The target is a helix-turn-helix protein from Pseudonocardiaceae.

Target sequence: MIGNCQSLLGAPYPGRVSDDPRPPRRAASPVELEALGSAVRLRIIRLTYQRPLTNKEIAERLDKDPATTLHHVRKLVTAGFLEPQPARRGNRGAKEIPYVSTGLSWSLRYDNEERVDLTEAMLQAYLAEVAGTDLGELHQTRLVVQVDEDDKSEFMRRLGSLLDEYQNRPLKAGAERTAIYVAWYPGE

Starting binder sequence: GKEMIKKMQKIVDSYDISKKSKEKVHTAVEIVRLTVKAGEEKGKKDLTIAFLALEVAAYFNAKRAKKKGDKKEYENLKKLYKVLIDILKANS

Structure prediction before any mutation:
Amino acid sequence: MIGNCQSLLGAPYPGRVSDDPRPPRRAASPVELEALGSAVRLRIIRLTYQRPLTNKEIAERLDKDPATTLHHVRKLVTAGFLEPQPARRGNRGAKEIPYVSTGLSWSLRYDNEERVDLTEAMLQAYLAEVAGTDLGELHQTRLVVQVDEDDKSEFMRRLGSLLDEYQNRPLKAGAERTAIYVAWYPGE
Amino acid sequence: GKEMIKKMQKIVDSYDISKKSKEKVHTAVEIVRLTVKAGEEKGKKDLTIAFLALEVAAYFNAKRAKKKGDKKEYENLKKLYKVLIDILKANS
């Protein structure tokens, strides 16, 4: 899953860095950014987070053919965003390889100047994910704040910490998955 | 439904635009397909997400072409977007 809190944790403000116990995230490489620049690949990362899925299962959930899906799976494995798991038996005893997302996308920093393709892919992934959802089921919040830089930095730090806590929370068997998309931008 | 999507896909493939631009427009057409499929399954036609997908693709592809100074790509993308949105409107 892509962590859209990267800019919150990297906010430009001296004293706030010393209060964050976590090490700074490294910048995503050009290869990593290219791999993430696809709505379908972002969806695969999310589908496979804490949930090992074979290529066939991924293709089924995406409503896409397995050959096309395999191309994307291989690209994500090569870039380090997916990891193959020990093979298991599928239908009629055929061996199947599950894949799980590594969490790498959450641990990277995405610089504004290098992320135009990522921004597009994230919007398109959101639209693809909600395309099959009743829009009345979306929980949406709009907020504008006008606070000083210290308050803004504290908000960004607390939001980042909250999202990081839940990103790392152990899954609960039988619970429904909730998709969350957060955007922060200049208010007018 | 399926006939409209196949028509859109063929039109995208027919345009003289870069491979990257074709991939991005095809992604938008896929979102149109998912929206239409969901509407058929629910018996409720709401194409809001489909129109948004086409607008998002148009915006980013045009921006990318303009940044590269590729006037031919920019104009072809504008024409392609208009054709796709007109097809969607005719089916709304």
């Amino acid at each position: 899953m892509i962590g859209n809190c990267q800019s919150l944790l990297g906010a430009p403000y001296p004293g706030r860095v010393s209060d964050d116990p976590r090490p700074p995230r490294r910048a995503a490489s050009p290869v990593e950014l290219e791999a993430l620049g696809s709505a379908v690949r972002l969806r695969i990362i999310r589908l496979t987070y804490q949930r090992p899925l074979t290529n066939k299962e991924i293709a089924e959930r995406l409503d896409k053919d397995p050959a096309t899906t395999l191309h994307h799976v291989r690209k994500l494995v090569t870039a380090g965003f997916l990891e193959p798991q020990p093979a298991r038996r599928g239908n009629r005893g055929a061996k199947e390889i599950p894949y799980v997302s590594t969490g790498l996308s959450w641990s990277l920093r995405y610089d504004n100047e290098e992320r135009v393709d990522l921004t597009e892919a994230m919007l398109q992934a959101y639209l693809a994910e909600v395309a099959g959802t009743d829009l009345g089921e979306l929980h949406q919040t709009r907020l504008v704040v006008q606070v000083d830089e210290d308050d803004k930095s504290e908000f960004m730090r607390r939001l980042g910490s909250l999202l990081d806590e839940y990103q790392n929370r152990p899954l609960k068997a039988g619970a429904e998955r909730t998709a969350i998309y957060v955007a922060w931008y200049p208010g007018e | 439904g399926k006939e409209m999507i196949k028509k859109m896909q063929k039109i995208v493939d027919s345009y003289d635009i870069s491979k990257k631009s074709k991939e991005k427009v095809h992604t938008a057409v896929e979102i149109v397909r998912l929206t239409v499929k969901a509407g058929e399954e629910k018996g409720k036609k709401d194409l809001t997400i489909a129109f948004l997908a086409l607008e998002v693709a148009a915006y980013f592809n045009a921006k990318r072409a303009k940044k590269k100074g590729d006037k031919k790509e920019y104009e072809n993308l504008k024409k392609l977007y208009k054709v796709l949105i007109d097809i969607l409107k005719a089916n709304s």

All the structures and binding outcomes described here came from computational prediction, and none was measured.

## Step 1: F60Y

The binder's F60, on helix 3, lay against the target's V116, T119, E120 and L123. With tyrosine there, predicted binding was essentially unchanged, and the starting design remained the running best. The new ring kept E120 and L123 but left V116 and T119, and the binder's K24 lost its salt bridge to E120. The site apparently tolerated a hydroxyl without profiting from it.

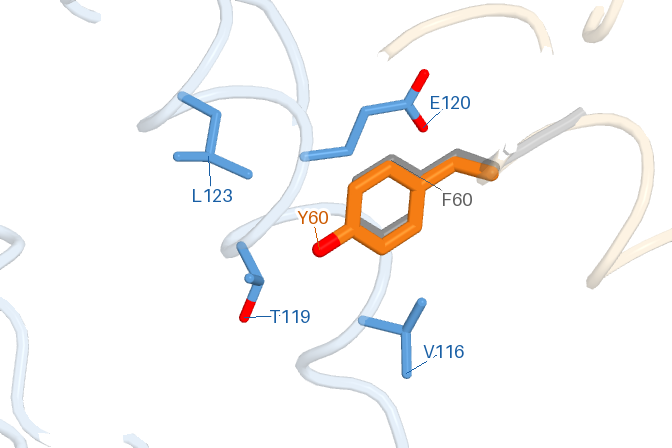
F60Y beside the target's V116, T119, E120 and L123, with the old side chain gray, the new one orange and target residues blue. Here and below, any dashes link polar atoms that lie close in one sampled model; the text goes by what most predictions agree on, which may be fewer bonds.

## Step 2: F60R

The same phenylalanine, on the target patch from V116 to L123, became arginine. Computed binding went down, and the binder could not be placed reliably. Although the target's E120 offered an opposite charge, a flexible, charged side chain was probably a poor substitute for a ring covering nonpolar surface.

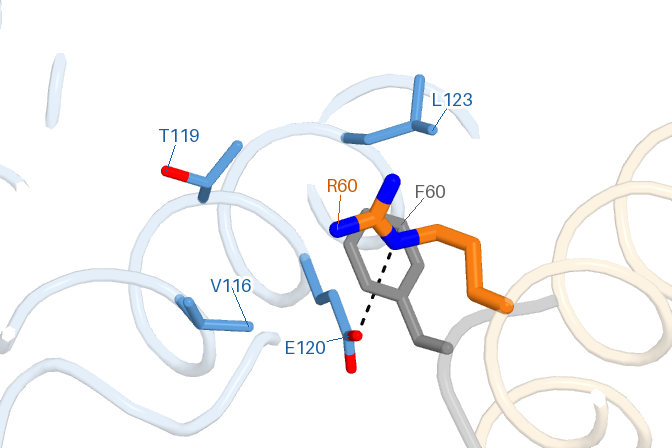
F60R with the target's V116, T119, E120 and L123.

## Step 3: A53Y

A53, on the binder's helix 3, only grazed the target's L127. The tyrosine variant was expected to be a much weaker binder and yielded no trustworthy complex. The likeliest reading is that the helices came too close here to admit a large ring.

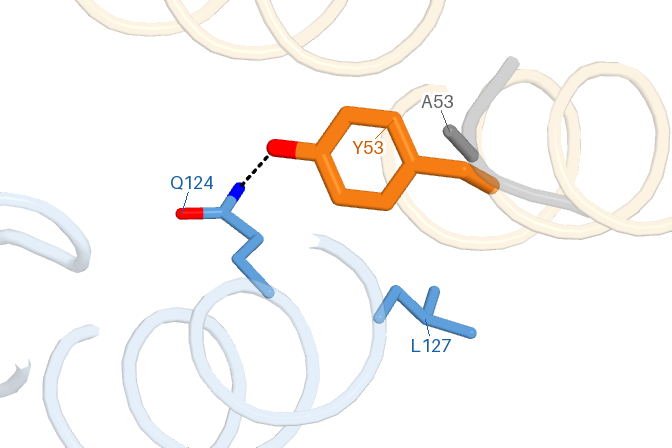
A53Y with the target's Q124 and L127.

## Step 4: K24R/E30D/A38H/K63F

On the binder's helix 2, K24 hydrogen-bonded to the backbone of the target's G37 and lay against E120 in a salt bridge. The binder's E30 brushed target residues L62, D63 and K64, and its A38 rested on G132. Its K63, on helix 3, had no steady partner.

Predicted binding was stronger, and this design became the running best. R24 now paired with the target's D117, and D30 with its K64. H38 covered the target's A131, G132 and T133 and hydrogen-bonded to the G132 backbone, while F63 settled on V116.

Elsewhere, the binder's A53 gained a backbone hydrogen bond to the target's Q124, its V56 reached L123, and its R33 came near the like-charged K64. The binder's K20 let go of D117, and its T27 drew back from Q124. Better charge pairing and wider packing could both have helped, but no single change can be credited.

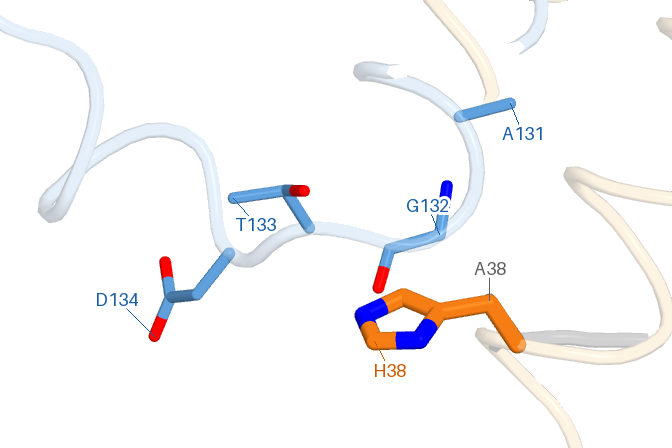
A38H with the target's A131, G132, T133 and D134.

## Step 5: I49F

The binder's I49, on helix 3, nestled among the target's L127, V130, A131 and L135. Phenylalanine brought computed binding down and was not kept. The ring lost A131, while the binder's V56 stopped packing on the target's Q124, and its K37 on D63. New salt bridges, from binder E23 to target R41 and binder K42 to target D134, did not compensate. Branched isoleucine probably fitted this hydrophobic patch better than a flat ring.

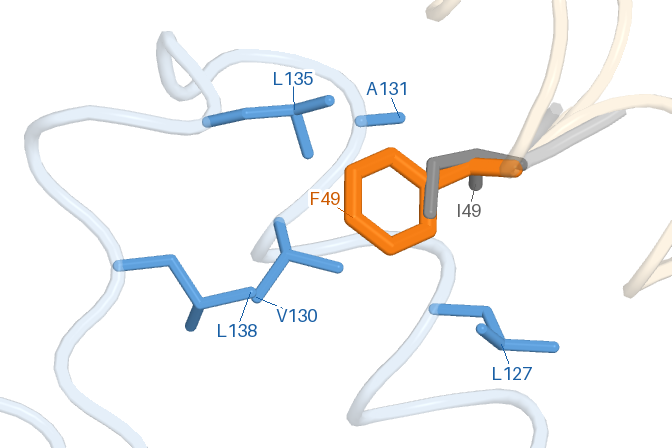
I49F with the target's L127, V130, A131, L135 and L138.

## Step 6: F60K

The binder's F60, still covering the target's V116, T119, E120 and L123, was changed to lysine. Predicted binding was far weaker. K60 formed a salt bridge with E120 but gave up the ring's packing. The binder's K20, R24 and T27 picked up contacts, while its L52, A53 and V56 lost their hold on the target's L127 or Q124. As with arginine, charge seemed unable to replace the aromatic surface that seated helix 3.

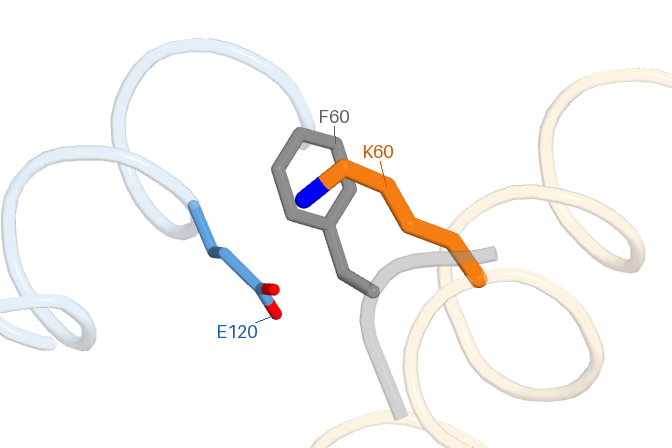
F60K and the target's E120, with the old binder laid onto the new pose.

## Step 7: R24M/A53L/F60L/F63Y

In the running best, the binder's R24 paired with the target's D117, the backbone of A53 bonded to Q124, F60 covered the patch from V116 to L123, and F63 touched V116. Computed binding fell sharply, leaving no dependable pose. A lost charge pair, crowding at 53 and the missing ring at 60 were all plausible causes, and this step could not separate them.

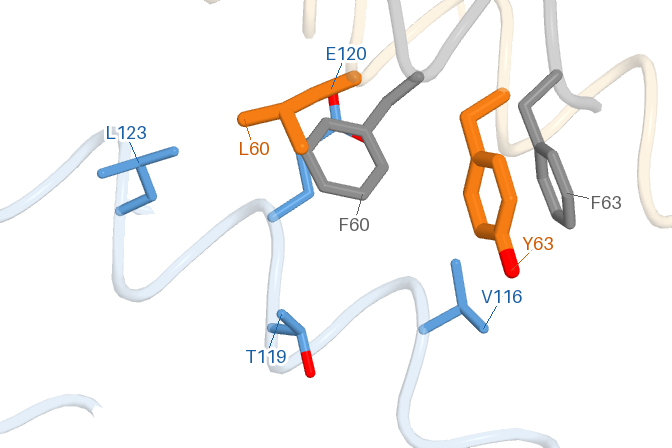
F60L and F63Y with the target's V116, T119, E120 and L123.

## Step 8: T27V/R33Q/L52I/A53I

The binder's T27 skimmed the target's A39 and Q124, while its R33 held D63 by a salt bridge and a backbone hydrogen bond. Its L52 lay on the target's L127, and its A53 bonded to Q124. The variant was expected to be a far weaker binder, and its placement was uncertain. Enlarging residue 53 was again a suspect, though removing the charge at 33 or either other change may have contributed.

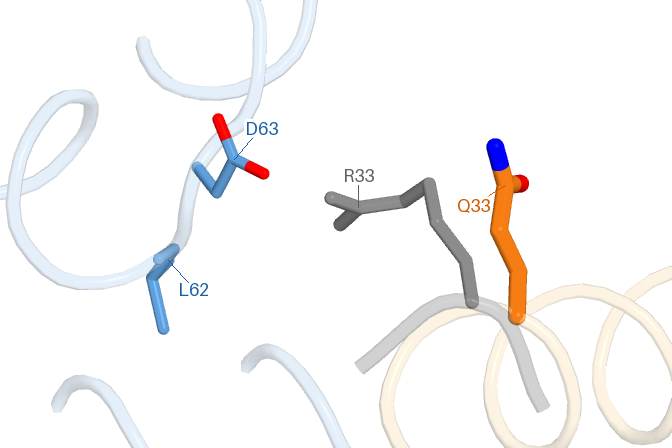
R33Q with the target's L62 and D63.

## Step 9: K22R

K22, on the binder's helix 2, made no lasting contact with the target. Arginine raised computed binding and was carried into the running best. R22 did not engage the target either, but the neighbouring E23 gained a salt bridge to the target's R41. Any effect was probably indirect, and that bridge is an uncertain explanation, since it had also appeared with I49F.

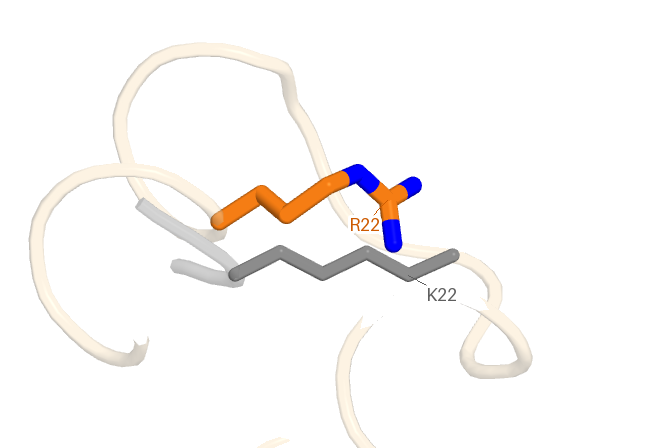
K22R, with no target residue close enough to be drawn.

## Step 10: L34M

The binder's L34, on helix 2, rested on the target's A128. Methionine left predicted binding about level and was not adopted. It still reached A128, but the binder's H38 slipped off the target's A131, and its I49 off V130. The more flexible chain seemed to offer nothing over leucine.

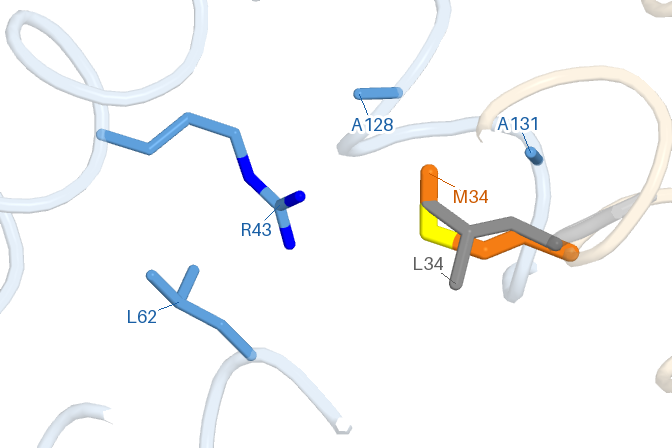
L34M with the target's R43, L62, A128 and A131.

## Step 11: L52Q

L52, on the binder's helix 3, lay against the target's L127. The glutamine variant was expected to be a stronger binder and took over as the running best. Q52 leaned on the same leucine, so the contacts did not explain the gain. Its methylenes may have preserved the packing while its amide faced water.

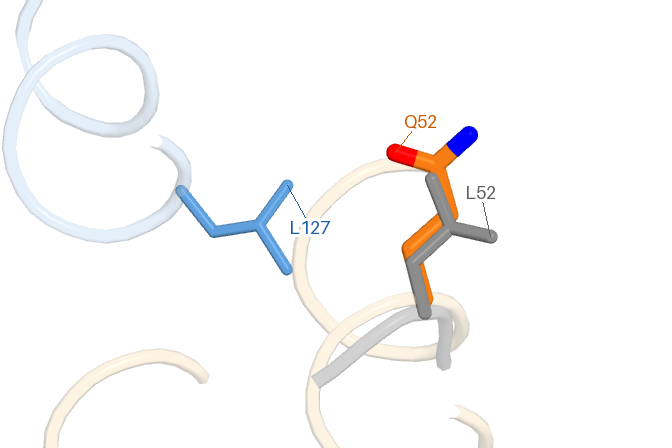
L52Q with the target's L127.

## Step 12: N61Q

The binder's N61, on helix 3, had no steady partner on the target. Lengthening it to glutamine made predicted binding much weaker. Q61 had no partner either, leaving the drop unexplained by contacts. Sitting next to F60, it may have disturbed the binder's own packing.

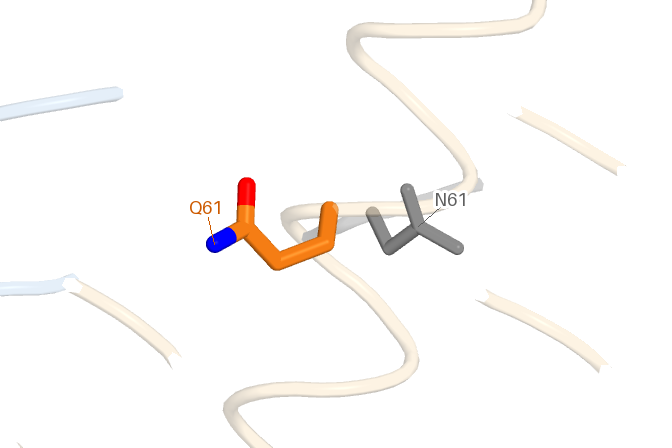
N61Q, with no target residue near enough to show.

## Step 13: R24Q/R33M/H38F/K42V

The binder's R24, R33 and K42 formed salt bridges with the target's D117, D63 and D134, respectively. Its H38 covered A131 to T133 and by now hydrogen-bonded to D134.

Computed binding went down steeply. Q24 lay on the target's E120, M33 hardly reached D63, and V42 had no stable contact. F38 packed along G132 to D134 without the hydrogen bond. The binder's K20 regained D117 and its T27 regained Q124, but stripping polar partners from the target's aspartates probably cost more, with no one change isolated.

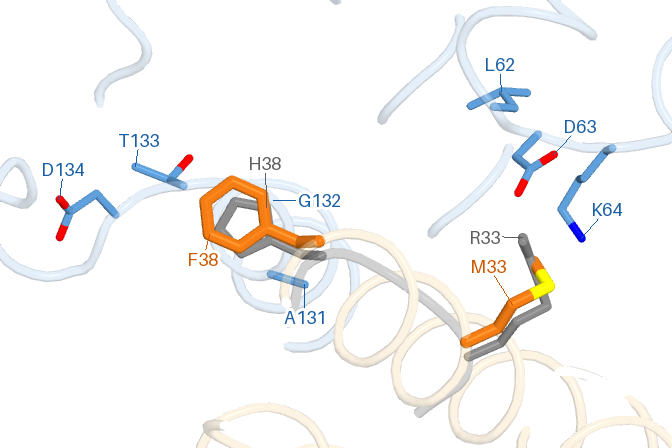
H38F and R33M with the target's L62, D63, K64 and A131 to D134.

## Step 14: K7E

K7, on the binder's helix 1, did not engage the target. Reversing its charge made no appreciable difference to predicted binding, and lysine stayed. E7 likewise found no partner, as would suit a position outside the interface.

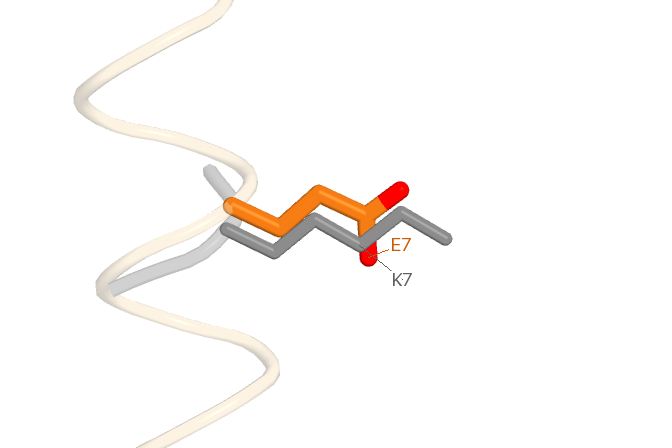
K7E, with no target residue within drawing range.

## Step 15: A50G

The binder's A50, on helix 3, made no steady target contact. Computed binding held about even with glycine, so the running best stood. G50 added no contact, and glycine's tendency to loosen helices carried no evident cost here.

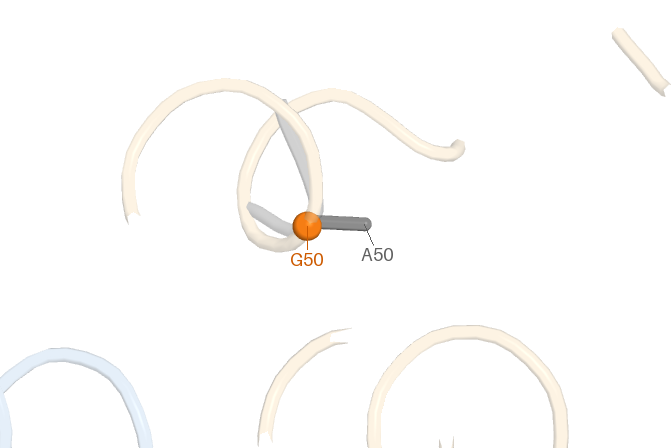
A50G, with no target residue close enough to appear.

## Step 16: V25I

V25, on the binder's helix 2, also lacked a regular target partner. The isoleucine variant was expected to bind about as well and was not retained. I25 stayed off the target, and the binder's H38 lost its hydrogen bond to the target's D134, suggesting that this bond alone was not decisive.

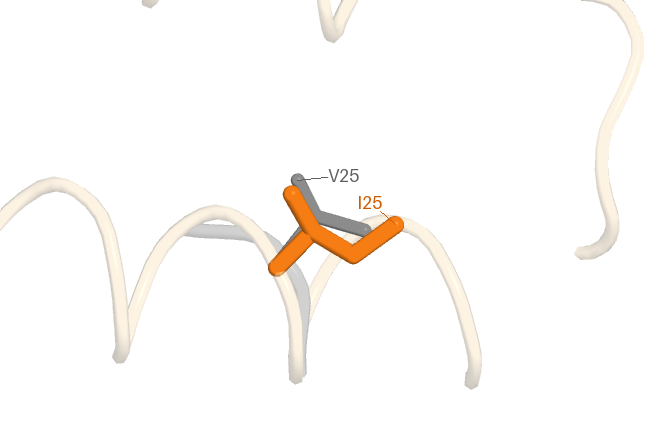
V25I, with no target residue near enough to be drawn.

## Step 17: L34M

The binder's L34, still on the target's A128, was again changed to methionine, now with Q52 present. Predicted binding was weaker. M34 kept A128 and the binder's I49 reached the target's L135, but its K42 lost the salt bridge to D134. In both backgrounds, methionine seemed to unsettle nearby contacts without improving its own.

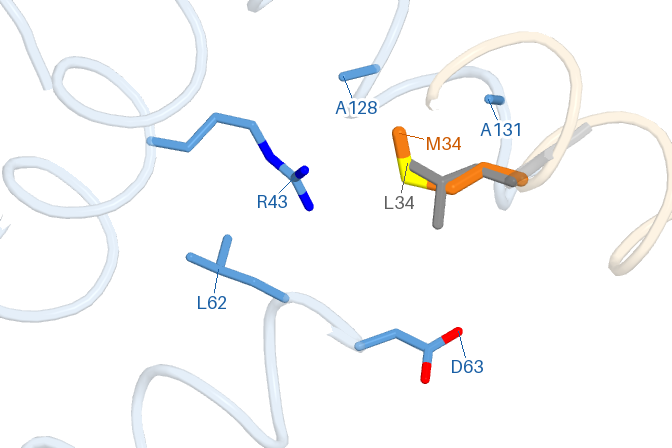
L34M with the target's R43, L62, D63, A128 and A131.

## Step 18: R33M/L34I/Q52E/R64E

The binder's R33 gripped the target's D63, its L34 lay on A128, and its Q52 lay on L127. Its R64, on helix 3, touched the target's V116 and formed salt bridges with D117 and E120.

The result was expected to be a much weaker binder. I34 added the target's A131, but M33 and E52 only brushed their former partners, and E64 put negative charge beside D117 and E120. The binder's R24 switched from D117 to E120, its K20 took up D117, and its H38 lost A131 and D134. Repulsion and lost salt bridges were likely causes, though the changes were not tried separately.

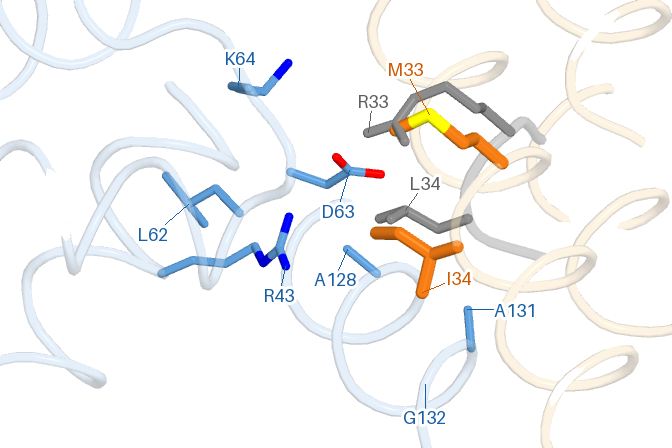
L34I and R33M with the target's R43, L62, D63, K64, A128, A131 and G132.

## The best design and what the target favors

The best design overall came from step 11 and carried K22R/K24R/E30D/A38H/L52Q/K63F. Its predicted binding was far stronger than the starting design's, with a confidently modelled interface.

Final binder sequence: GKEMIKKMQKIVDSYDISKKSRERVHTAVDIVRLTVKHGEEKGKKDLTIAFQALEVAAYFNAFRAKKKGDKKEYENLKKLYKVLIDILKANS

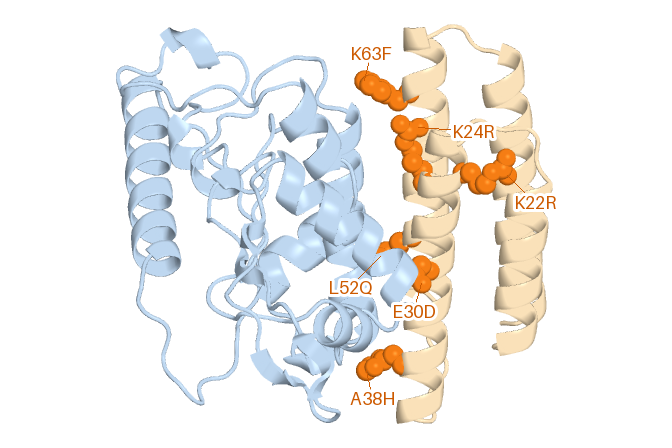
The final complex, with the target pale blue, the binder pale orange and side chains that differ from the start as orange spheres.

The predictions favored close packing of binder helices 2 and 3 along the target helix from V116 to G132. Binder position 60 wanted an aromatic ring, isoleucine beat phenylalanine at 49, and leucine was safer than methionine at 34. The binder's I31, V56 and F63 completed this nonpolar face, while glutamine was preferred to leucine at 52.

Around that core, the favored design matched the target's charges: binder R24 and R64 faced D117, R64 also reached E120, R33 and K37 faced D63, and H38 and K42 met D134. The binder's D30 paired with the target's K64. Support for these pairings came from the modelled contacts and grouped changes, so their individual worth remained uncertain.

The predictions argued against enlarging the binder's A53, putting positive charge at 60, and neutralizing or reversing the basic residues facing the target's acidic ones. Even away from direct contact they had preferences, favoring arginine over lysine at binder position 22 and asparagine over glutamine at 61.